Supplementary Note: Sequence variation in a three-helix minibinder modelled against an SRPBCC family protein

The site considered here poses a mixed chemical problem. Much of it is a nonpolar strand surface that offers tryptophan, leucine, proline and valine side chains, which favors a greasy partner. Running through that surface is a glycine-containing loop whose polar backbone is open to hydrogen bonding, and an arginine lies close to one edge. A binder must therefore bury nonpolar area without stranding polar groups.

The target was an SRPBCC family protein from Nocardioidaceae, possibly a single domain of it. Its sequence was: MPVVDRRVVLPAPAAQVWARATTPEGVTFELAPWLSMTVPPGLRGKTLADADGVVGRPLGKAWVLLGGALPVEFDDMTIVEIGDLCFHERSRMLTLGRWEHQRAVRPLTDDACELRDVLTFSVRPGLAAVPGVDGITTRIVDALFAHRHRRLAAAYPRG

The starting design, a 63-residue minibinder, was: DSLGKRYFLWSLFRLSLRLMKKEAKNDPKAKKKYKEYERLYKERKNPAKLARIGRKFFREFFR

In silico complex, binder last:
Amino acid sequence: MPVVDRRVVLPAPAAQVWARATTPEGVTFELAPWLSMTVPPGLRGKTLADADGVVGRPLGKAWVLLGGALPVEFDDMTIVEIGDLCFHERSRMLTLGRWEHQRAVRPLTDDACELRDVLTFSVRPGLAAVPGVDGITTRIVDALFAHRHRRLAAAYPRG
Amino acid sequence: DSLGKRYFLWSLFRLSLRLMKKEAKNDPKAKKKYKEYERLYKERKNPAKLARIGRKFFREFFR
């Protein structure tokens, strides 16, 4: 089972980082400039902080857009668990058979935190027989979250 | 190759068209933009304009 596990230390309070990361604007900021994500129907007018009533239910398709213009993937997220500064989601996806995303923000000091993303995924069974597909998919997911972590670091510059 | 990239690009425009059509069923403002997009899509000549219209559509109706 392919896994990507990445961490970044951010010079900002954990609660601040978490609050932003749970908004649609925060997610799109992490994906910019090449990608953005639409708001799923189950979260319209809401944030993940407001989603306690929807734990365990699919939220509907959030489309991943290239250049804001071209849908290249969807993420139909189900929140498995949401806790203090952490979440675990499982998603139905267009191109993958399995997608799980765990994010946690751990305080290091009052003004610094560690954000960790763990992605567990597999290609659809019809693609699983293609040689090298797991390696390529893992490289893509790893590059995506490396980019997201660079964006987060840029959002919280050291003073 | 360039032929594969062209087929892939136009398949993304087709997916955009399908999403816009769904939105157009429930919103007259969306219907007007969908019809403009559909006309340009059928022409297959101006992908930059299609992308620009699509970007405005997603910004306005998928929020």

Nothing here was measured: a model predicted each complex, and each effect was read from how favorably it rated the mutant's interface beside its parent's.

In the starting model, helix 1 of the binder placed L12, F13, L15 and L19 over the target's W63, L70, P71 and V72. Helix 3 placed F58 against L65, A69 and P71, and F62 against T38, while the side chain of R55 hydrogen-bonded to the backbone of G67. Each mutant below was built on the parent sequence, meaning the best design so far, which at first was the starting design.

1. The first mutant carried L12->I in helix 1. It was predicted to impair binding by a wide margin, and the parent sequence was kept. L12 had rested on the target's L70 and V72; the model gave no dependable placement for I12. Both residues are nonpolar, so polarity cannot account for the loss. The different branching of I may have fitted less well.

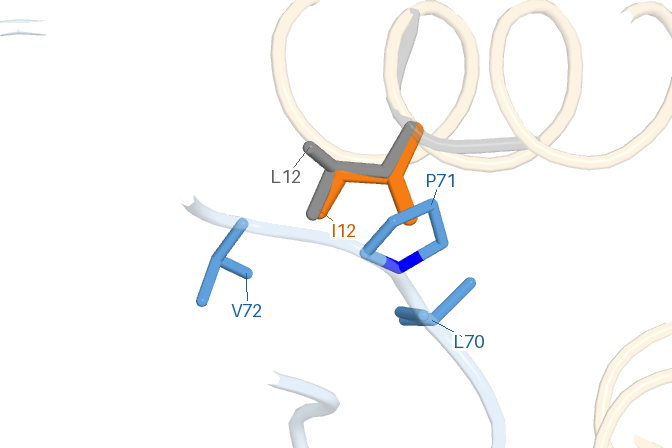
L12->I, with the old side chain in gray, the new one in orange and target residues L70, P71 and V72 in blue, laid onto the earlier design's pose. Only one of the repeated predictions is pictured each time, with dashes for its possible hydrogen bonds; the text follows the consensus of the predictions, so the two can differ.

2. G54->T, in helix 3, was tested next. Binding was predicted to be impaired, clearly though not drastically, and the parent sequence stood. G54 had only grazed the target's G68 and A69, whereas T54 made firm contact with A69. The added contact brought no benefit, perhaps because the larger side chain crowded a closely approached spot.

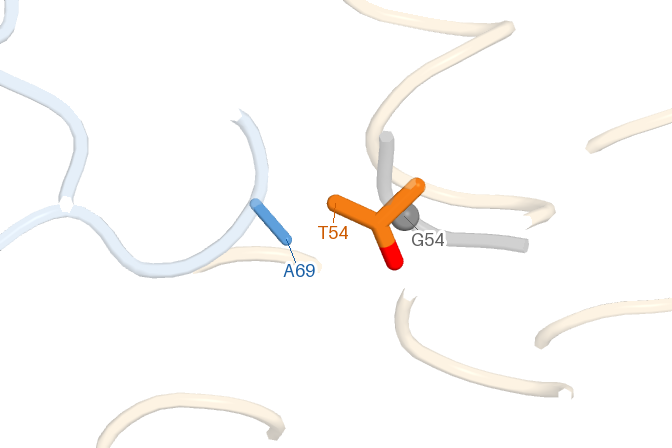
G54->T beside target residue A69.

3. This mutant combined L15->Y in helix 1 with F58->D in helix 3. The pair was predicted to impair binding severely, so neither mutation was retained. L15 had covered the target's W63 and P71, and F58 had covered L65, A69 and P71; no trustworthy interface was modelled for the replacements. A charged D facing nonpolar residues is a plausible cause, but the two effects cannot be separated.

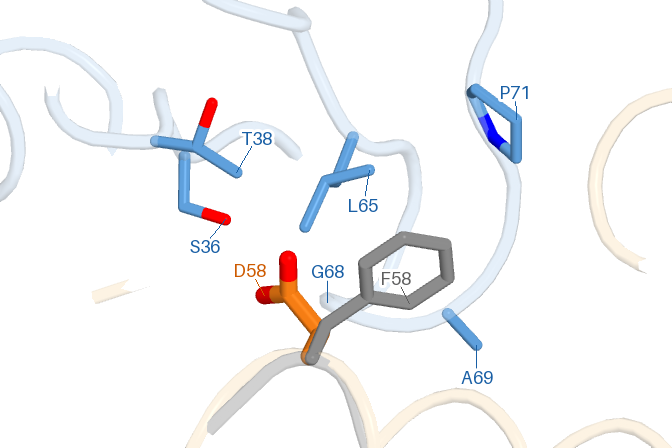
F58->D near target residues S36, T38, L65, G68, A69 and P71, laid onto the earlier design's pose.

4. F13->A in helix 1 was paired with F58->H in helix 3. Predicted binding was again much impaired, and the parent sequence remained in place. F13 had met the target's L70, and F58 had met L65, A69 and P71, but the mutant's own contacts could not be assigned with confidence. Both mutations reduced nonpolar bulk, which may have mattered; their shares are unknown.

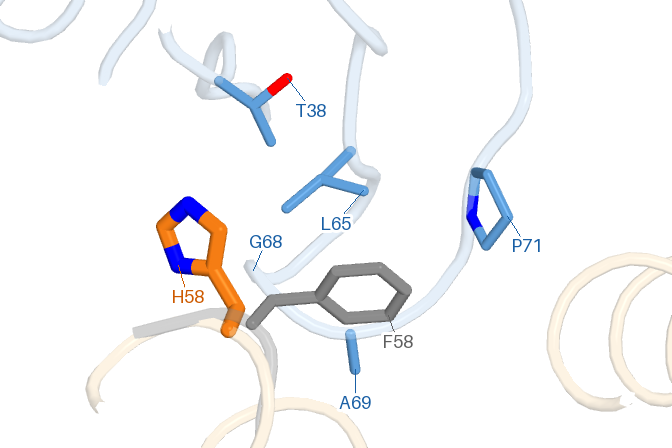
F58->H near target residues T38, L65, G68, A69 and P71, laid onto the earlier design's pose.

5. At position 55 in helix 3, R55->V was examined. It was predicted to impair binding strongly and was not adopted. The side chain of R55 had hydrogen-bonded to the backbone of the target's G67 and lain against G68 and A69, while V55 had no reliable modelled position. V has no polar group to offer this exposed backbone, a likely contributor to the loss.

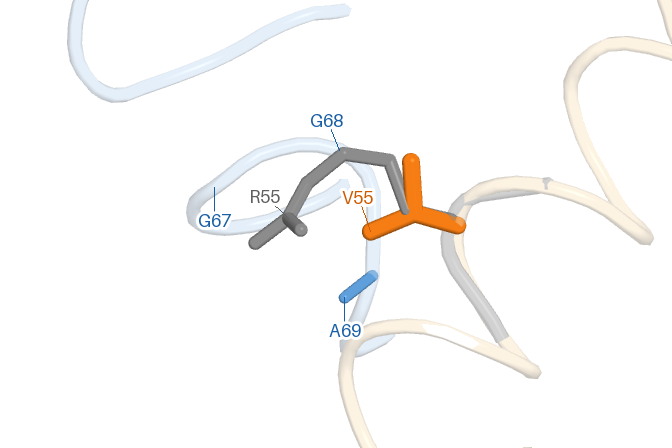
R55->V near target residues G67, G68 and A69, laid onto the earlier design's pose.

6. The next mutant changed the binder's last residue, in the loop after helix 3: R63->M. It was predicted to improve binding, and M63 entered the parent sequence. R63 had made only slight contact with the target's V39 and R44, whereas M63 settled against M37 and T38. R55 lost its contact with A69. Removing a positive charge near the target's own R44, in favor of a nonpolar side chain, may explain the gain.

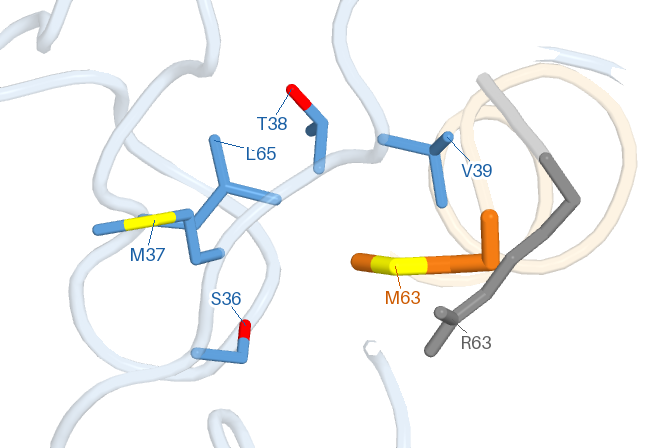
R63->M near target residues S36, M37, T38, V39 and L65.

7. F13->Y, in helix 1, followed. Predicted binding was essentially unchanged, and F13 stayed. Both side chains rested on the target's L70. Y keeps the aromatic ring of F and adds a hydroxyl, which apparently neither helped nor hurt here.

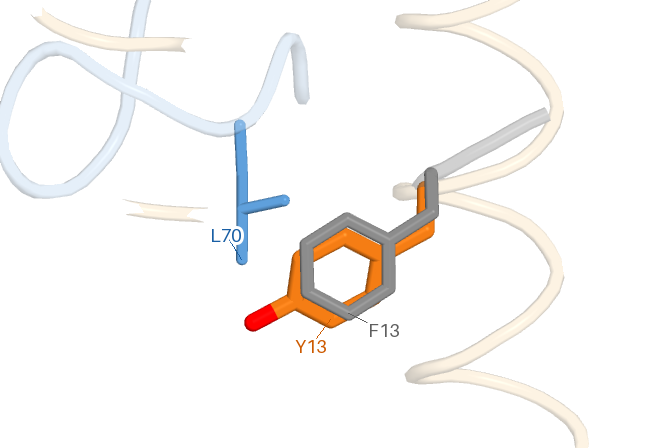
F13->Y beside target residue L70.

8. In helix 1, L15->R was introduced alone. This mutation was predicted to improve binding, so R15 joined M63 in the parent sequence. L15 had covered the target's W63 and P71; R15 kept both contacts, and its side chain added a hydrogen bond to the backbone of P71. Nearby, the binder's L9 gained contact with L70. R is long enough to cover nonpolar neighbors while its charged end finds a polar partner, which may be why it suited this place.

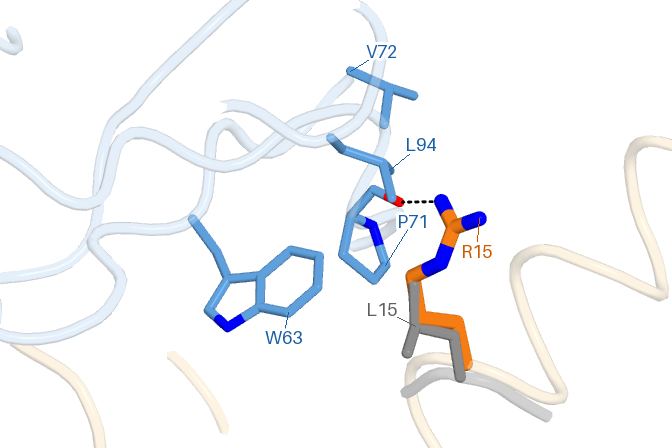
L15->R near target residues W63, P71, V72 and L94.

9. Position 55 was revisited with R55->S. The mutant was predicted to bind about as well as its parent, and R55 was kept. R55 had hydrogen-bonded to the backbone of the target's G67 and touched G68; S55 only skimmed G67, G68 and A69. The hydrogen bond thus seemed dispensable in this parent, perhaps because S, unlike V, is still polar.

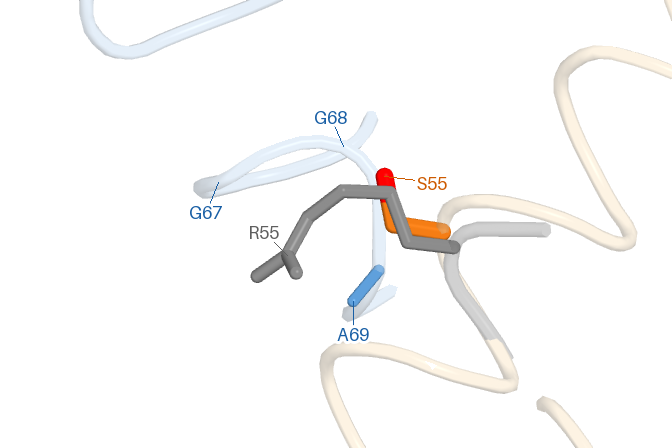
R55->S near target residues G67, G68 and A69.

10. Two helix 1 mutations came together here, L9->E and R15->K. Binding was predicted to be greatly impaired, and both were dropped. L9 had sat on the target's L70, but E9 held no steady contact. K15 still covered W63 and P71 but lacked the hydrogen bond that R15 made to the P71 backbone. A charged E near a nonpolar leucine is an unfavorable exchange, though the blame cannot be divided.

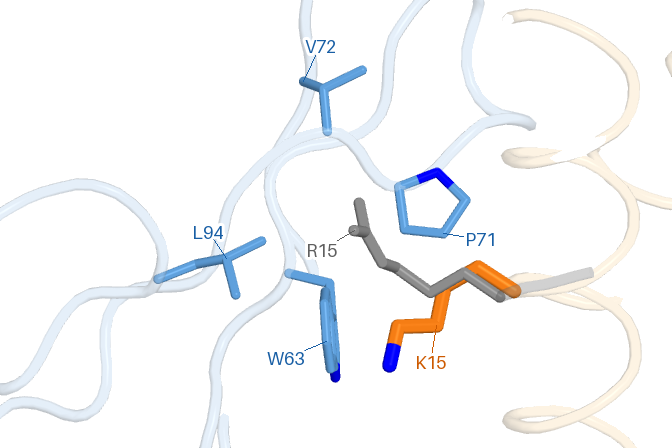
R15->K near target residues W63, P71, V72 and L94.

11. The same two positions then carried L9->Y and R15->E. This mutant, too, was predicted to impair binding heavily, leaving the parent sequence as it was. Y9 lost the contact with the target's L70, and E15 kept P71 but gave up W63 and the backbone hydrogen bond. M63 also lost M37. Reversing the charge at position 15 may have contributed, but Y9 could have done so as well.

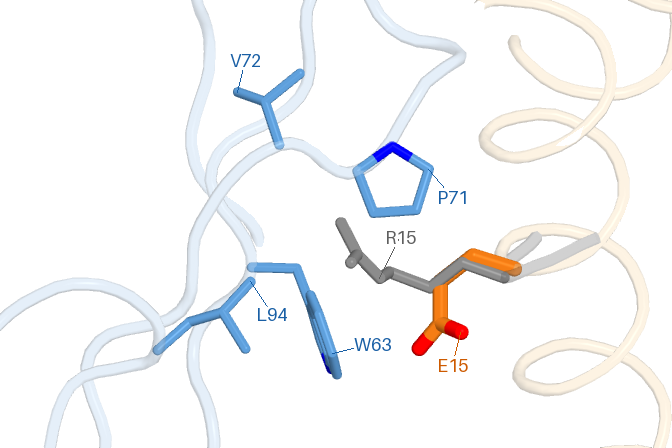
R15->E near target residues W63, P71, V72 and L94.

12. Helix 3 received F58->I and F62->L. Predicted binding was impaired by a large margin, and both F residues were retained. The contacts do not explain this: I58 still met the target's L65 and A69, and L62 still met T38 and kept its backbone-to-backbone hydrogen bond with V39. The binder's S16 even gained P71. Loss of two aromatic rings is one possible reason.

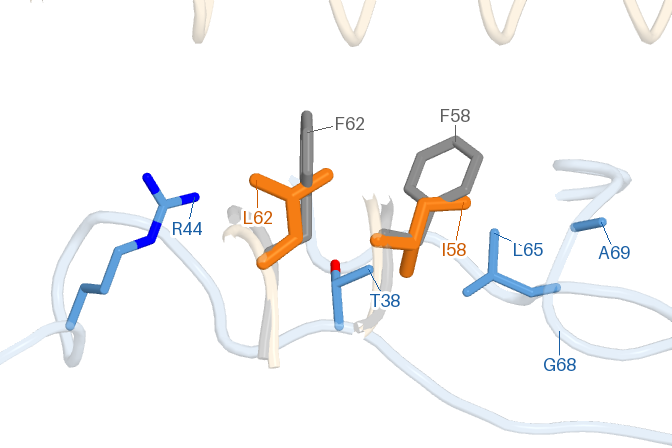
F58->I and F62->L near target residues T38, R44, L65, G68 and A69.

13. R15->A in helix 1 was joined to M63->R in the end loop. The combination was predicted to impair binding markedly and was set aside. A15 kept the target's P71 but lost W63 and the backbone hydrogen bond, while R63 fell back to marginal contact with V39 and R44. L9 lost L70, although R55 gained G67 and A69. Less side-chain cover fits the result, without showing which mutation weighed more.

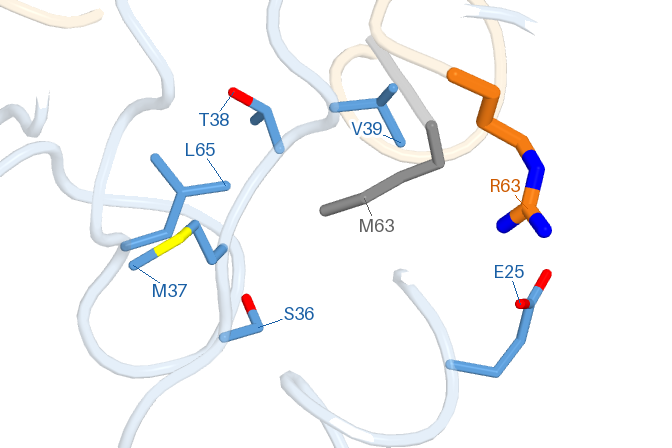
M63->R near target residues E25, S36, M37, T38, V39 and L65.

14. S16->A in helix 1 accompanied F62->M in helix 3. Together they were predicted to improve binding, and both passed into the parent sequence. The side chain of S16 had hydrogen-bonded to the backbone of the target's A69; A16 instead lay on P71. M62 preserved the T38 contact and the backbone-to-backbone hydrogen bond with V39, and M63 exchanged M37 for L65. Nonpolar A may suit P71 better than S, but the gain belongs to the pair.

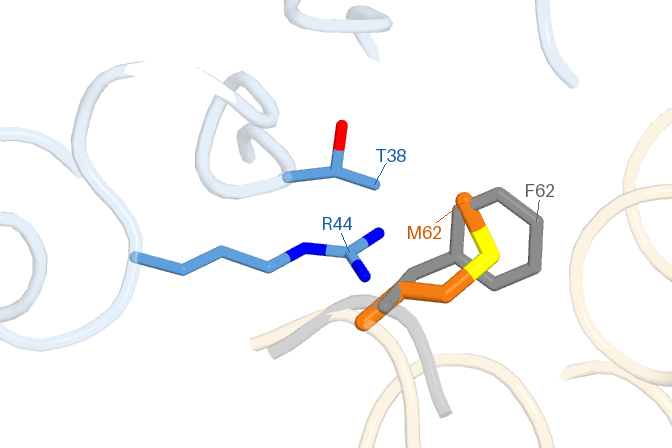
F62->M near target residues T38 and R44.

15. A16->I and L19->W, both in helix 1, enlarged two side chains. The mutant was predicted to impair binding severely, and the parent sequence was unchanged. A16 had touched the target's P71, and L19 had covered W63 and P71; the model could not place the new pair convincingly. Excess bulk is a reasonable suspicion, with either residue possibly at fault.

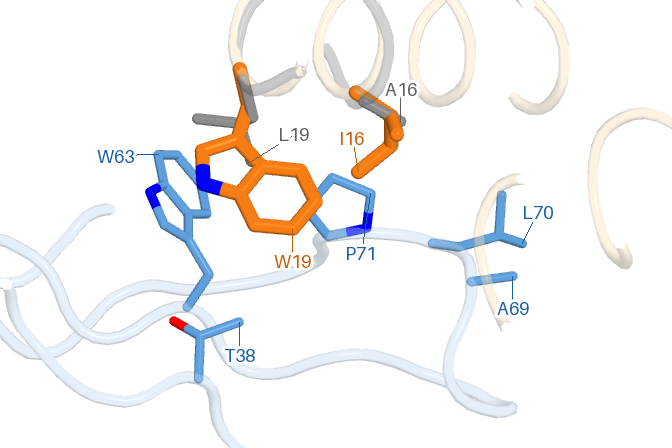
A16->I and L19->W near target residues T38, W63, A69, L70 and P71, laid onto the earlier design's pose.

16. A51->F, in helix 3, was tried singly. No real change in binding was predicted, and A51 remained. A51 had just brushed the target's A69, whereas F51 covered G67, A69 and L70. L12 gained V72, but R55 lost its hydrogen bond to G67, and M63 traded L65 for M37. New nonpolar contact may have been offset by the lost polar one.

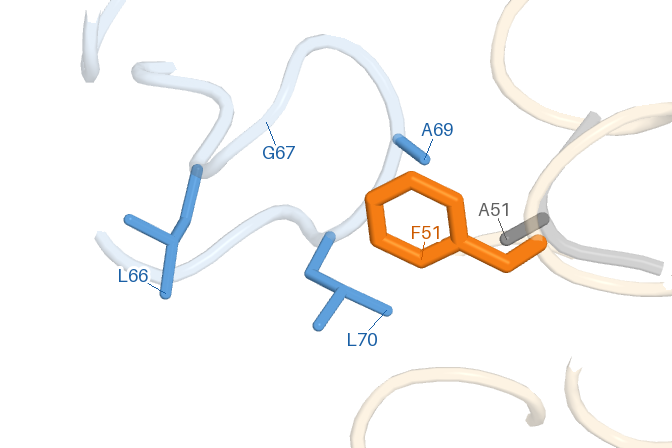
A51->F near target residues L66, G67, A69 and L70.

17. D27->N altered a binder loop. Binding was predicted to stay much the same, and D27 was kept. Neither residue held a steady contact with the target, so removing this negative charge had little apparent consequence.

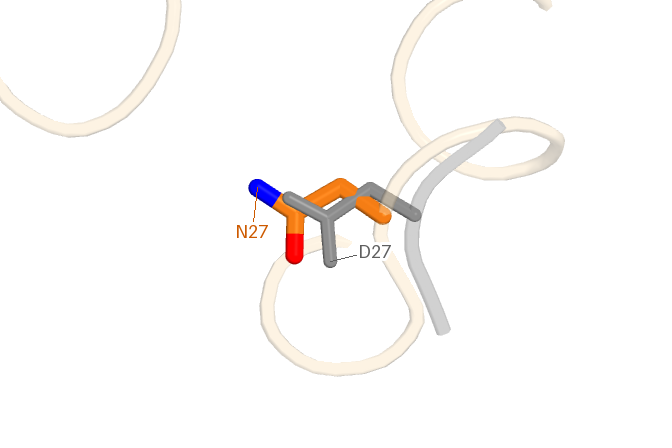
D27->N, with no target residue close enough to be drawn.

18. At position 13 in helix 1, F13->L was examined. The prediction showed no meaningful change in binding, and F13 stayed in the parent sequence. L13 met the target's L70 just as F13 had, although M63 lost L65. One nonpolar side chain seemed able to stand in for another here.

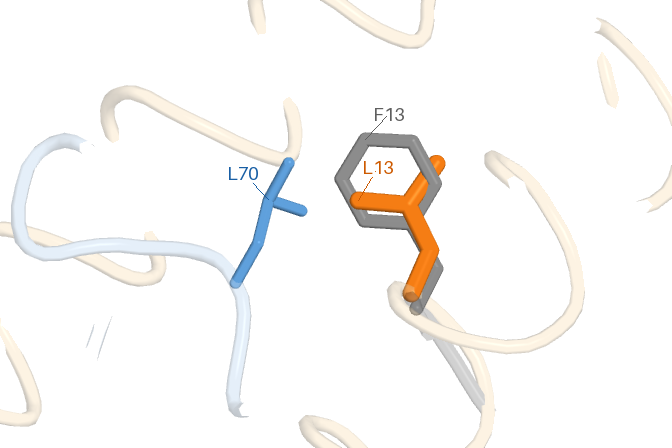
F13->L beside target residue L70.

19. F58->N, in helix 3, stood alone. It was predicted to impair binding by a large margin, and F58 was retained. F58 had covered the target's L65 and A69, while N58 had no dependable modelled contacts. Putting a polar amide in place of an aromatic ring on this nonpolar patch probably cost much of the burial.

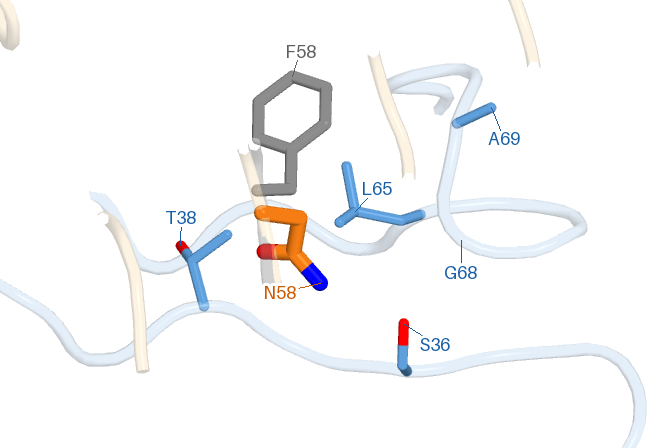
F58->N near target residues S36, T38, L65, G68 and A69, laid onto the earlier design's pose.

The best design overall was the parent sequence after S16->A and F62->M, which also carried R63->M and L15->R. It was predicted to bind far better than the starting design, with a confidently modelled interface. Whether it binds in reality is unknown. Its sequence was: DSLGKRYFLWSLFRRALRLMKKEAKNDPKAKKKYKEYERLYKERKNPAKLARIGRKFFREFMM

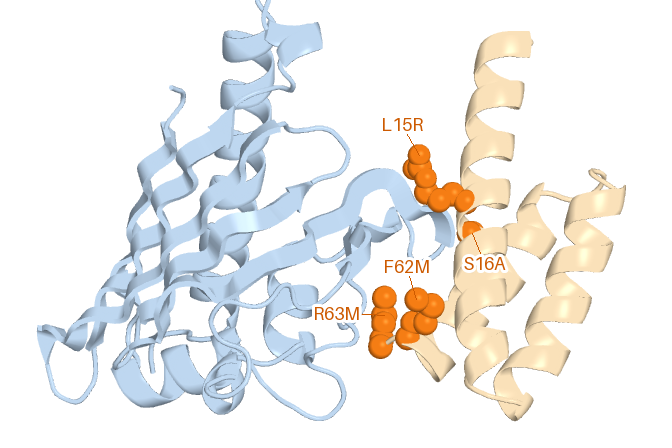
The whole final complex, with the target in pale blue, the binder in pale orange and the side chains that differ from the start as orange spheres.

What this target wanted from a binder, as far as the predictions go, was a nonpolar surface with a few well-placed polar groups. Position 58 called most clearly for F: N alone was heavily penalized, and D, H and I each failed in company with another mutation. L12 was similarly intolerant, since even I was costly. At position 13, F, Y and L performed alike against the target's L70; A failed only alongside a change at 58, so its own effect is open.

At position 15, the predictions favored R, which covered W63 and P71 and reached a backbone. Y, K, E and A all fared badly there, but always with a second mutation. L9 appeared useful against L70, with the same reservation about E and Y. Small A at 16 and M at 62 were favored as a pair, while I16 with W19 argued against added bulk without saying where.

M63 was favored over R near the target's R44. In the final model, that arginine instead formed a salt bridge with the binder's E23, a contact no mutant tested. Beside the glycine loop, R55 could be replaced by S but not, in an earlier parent, by V, so nonpolar side chains are best avoided there. G54 is better left small, and A51 tolerated F without gain. The predictions thus favor keeping the nonpolar core, matching polar groups to exposed backbone, and distrusting extra contact as a goal in itself.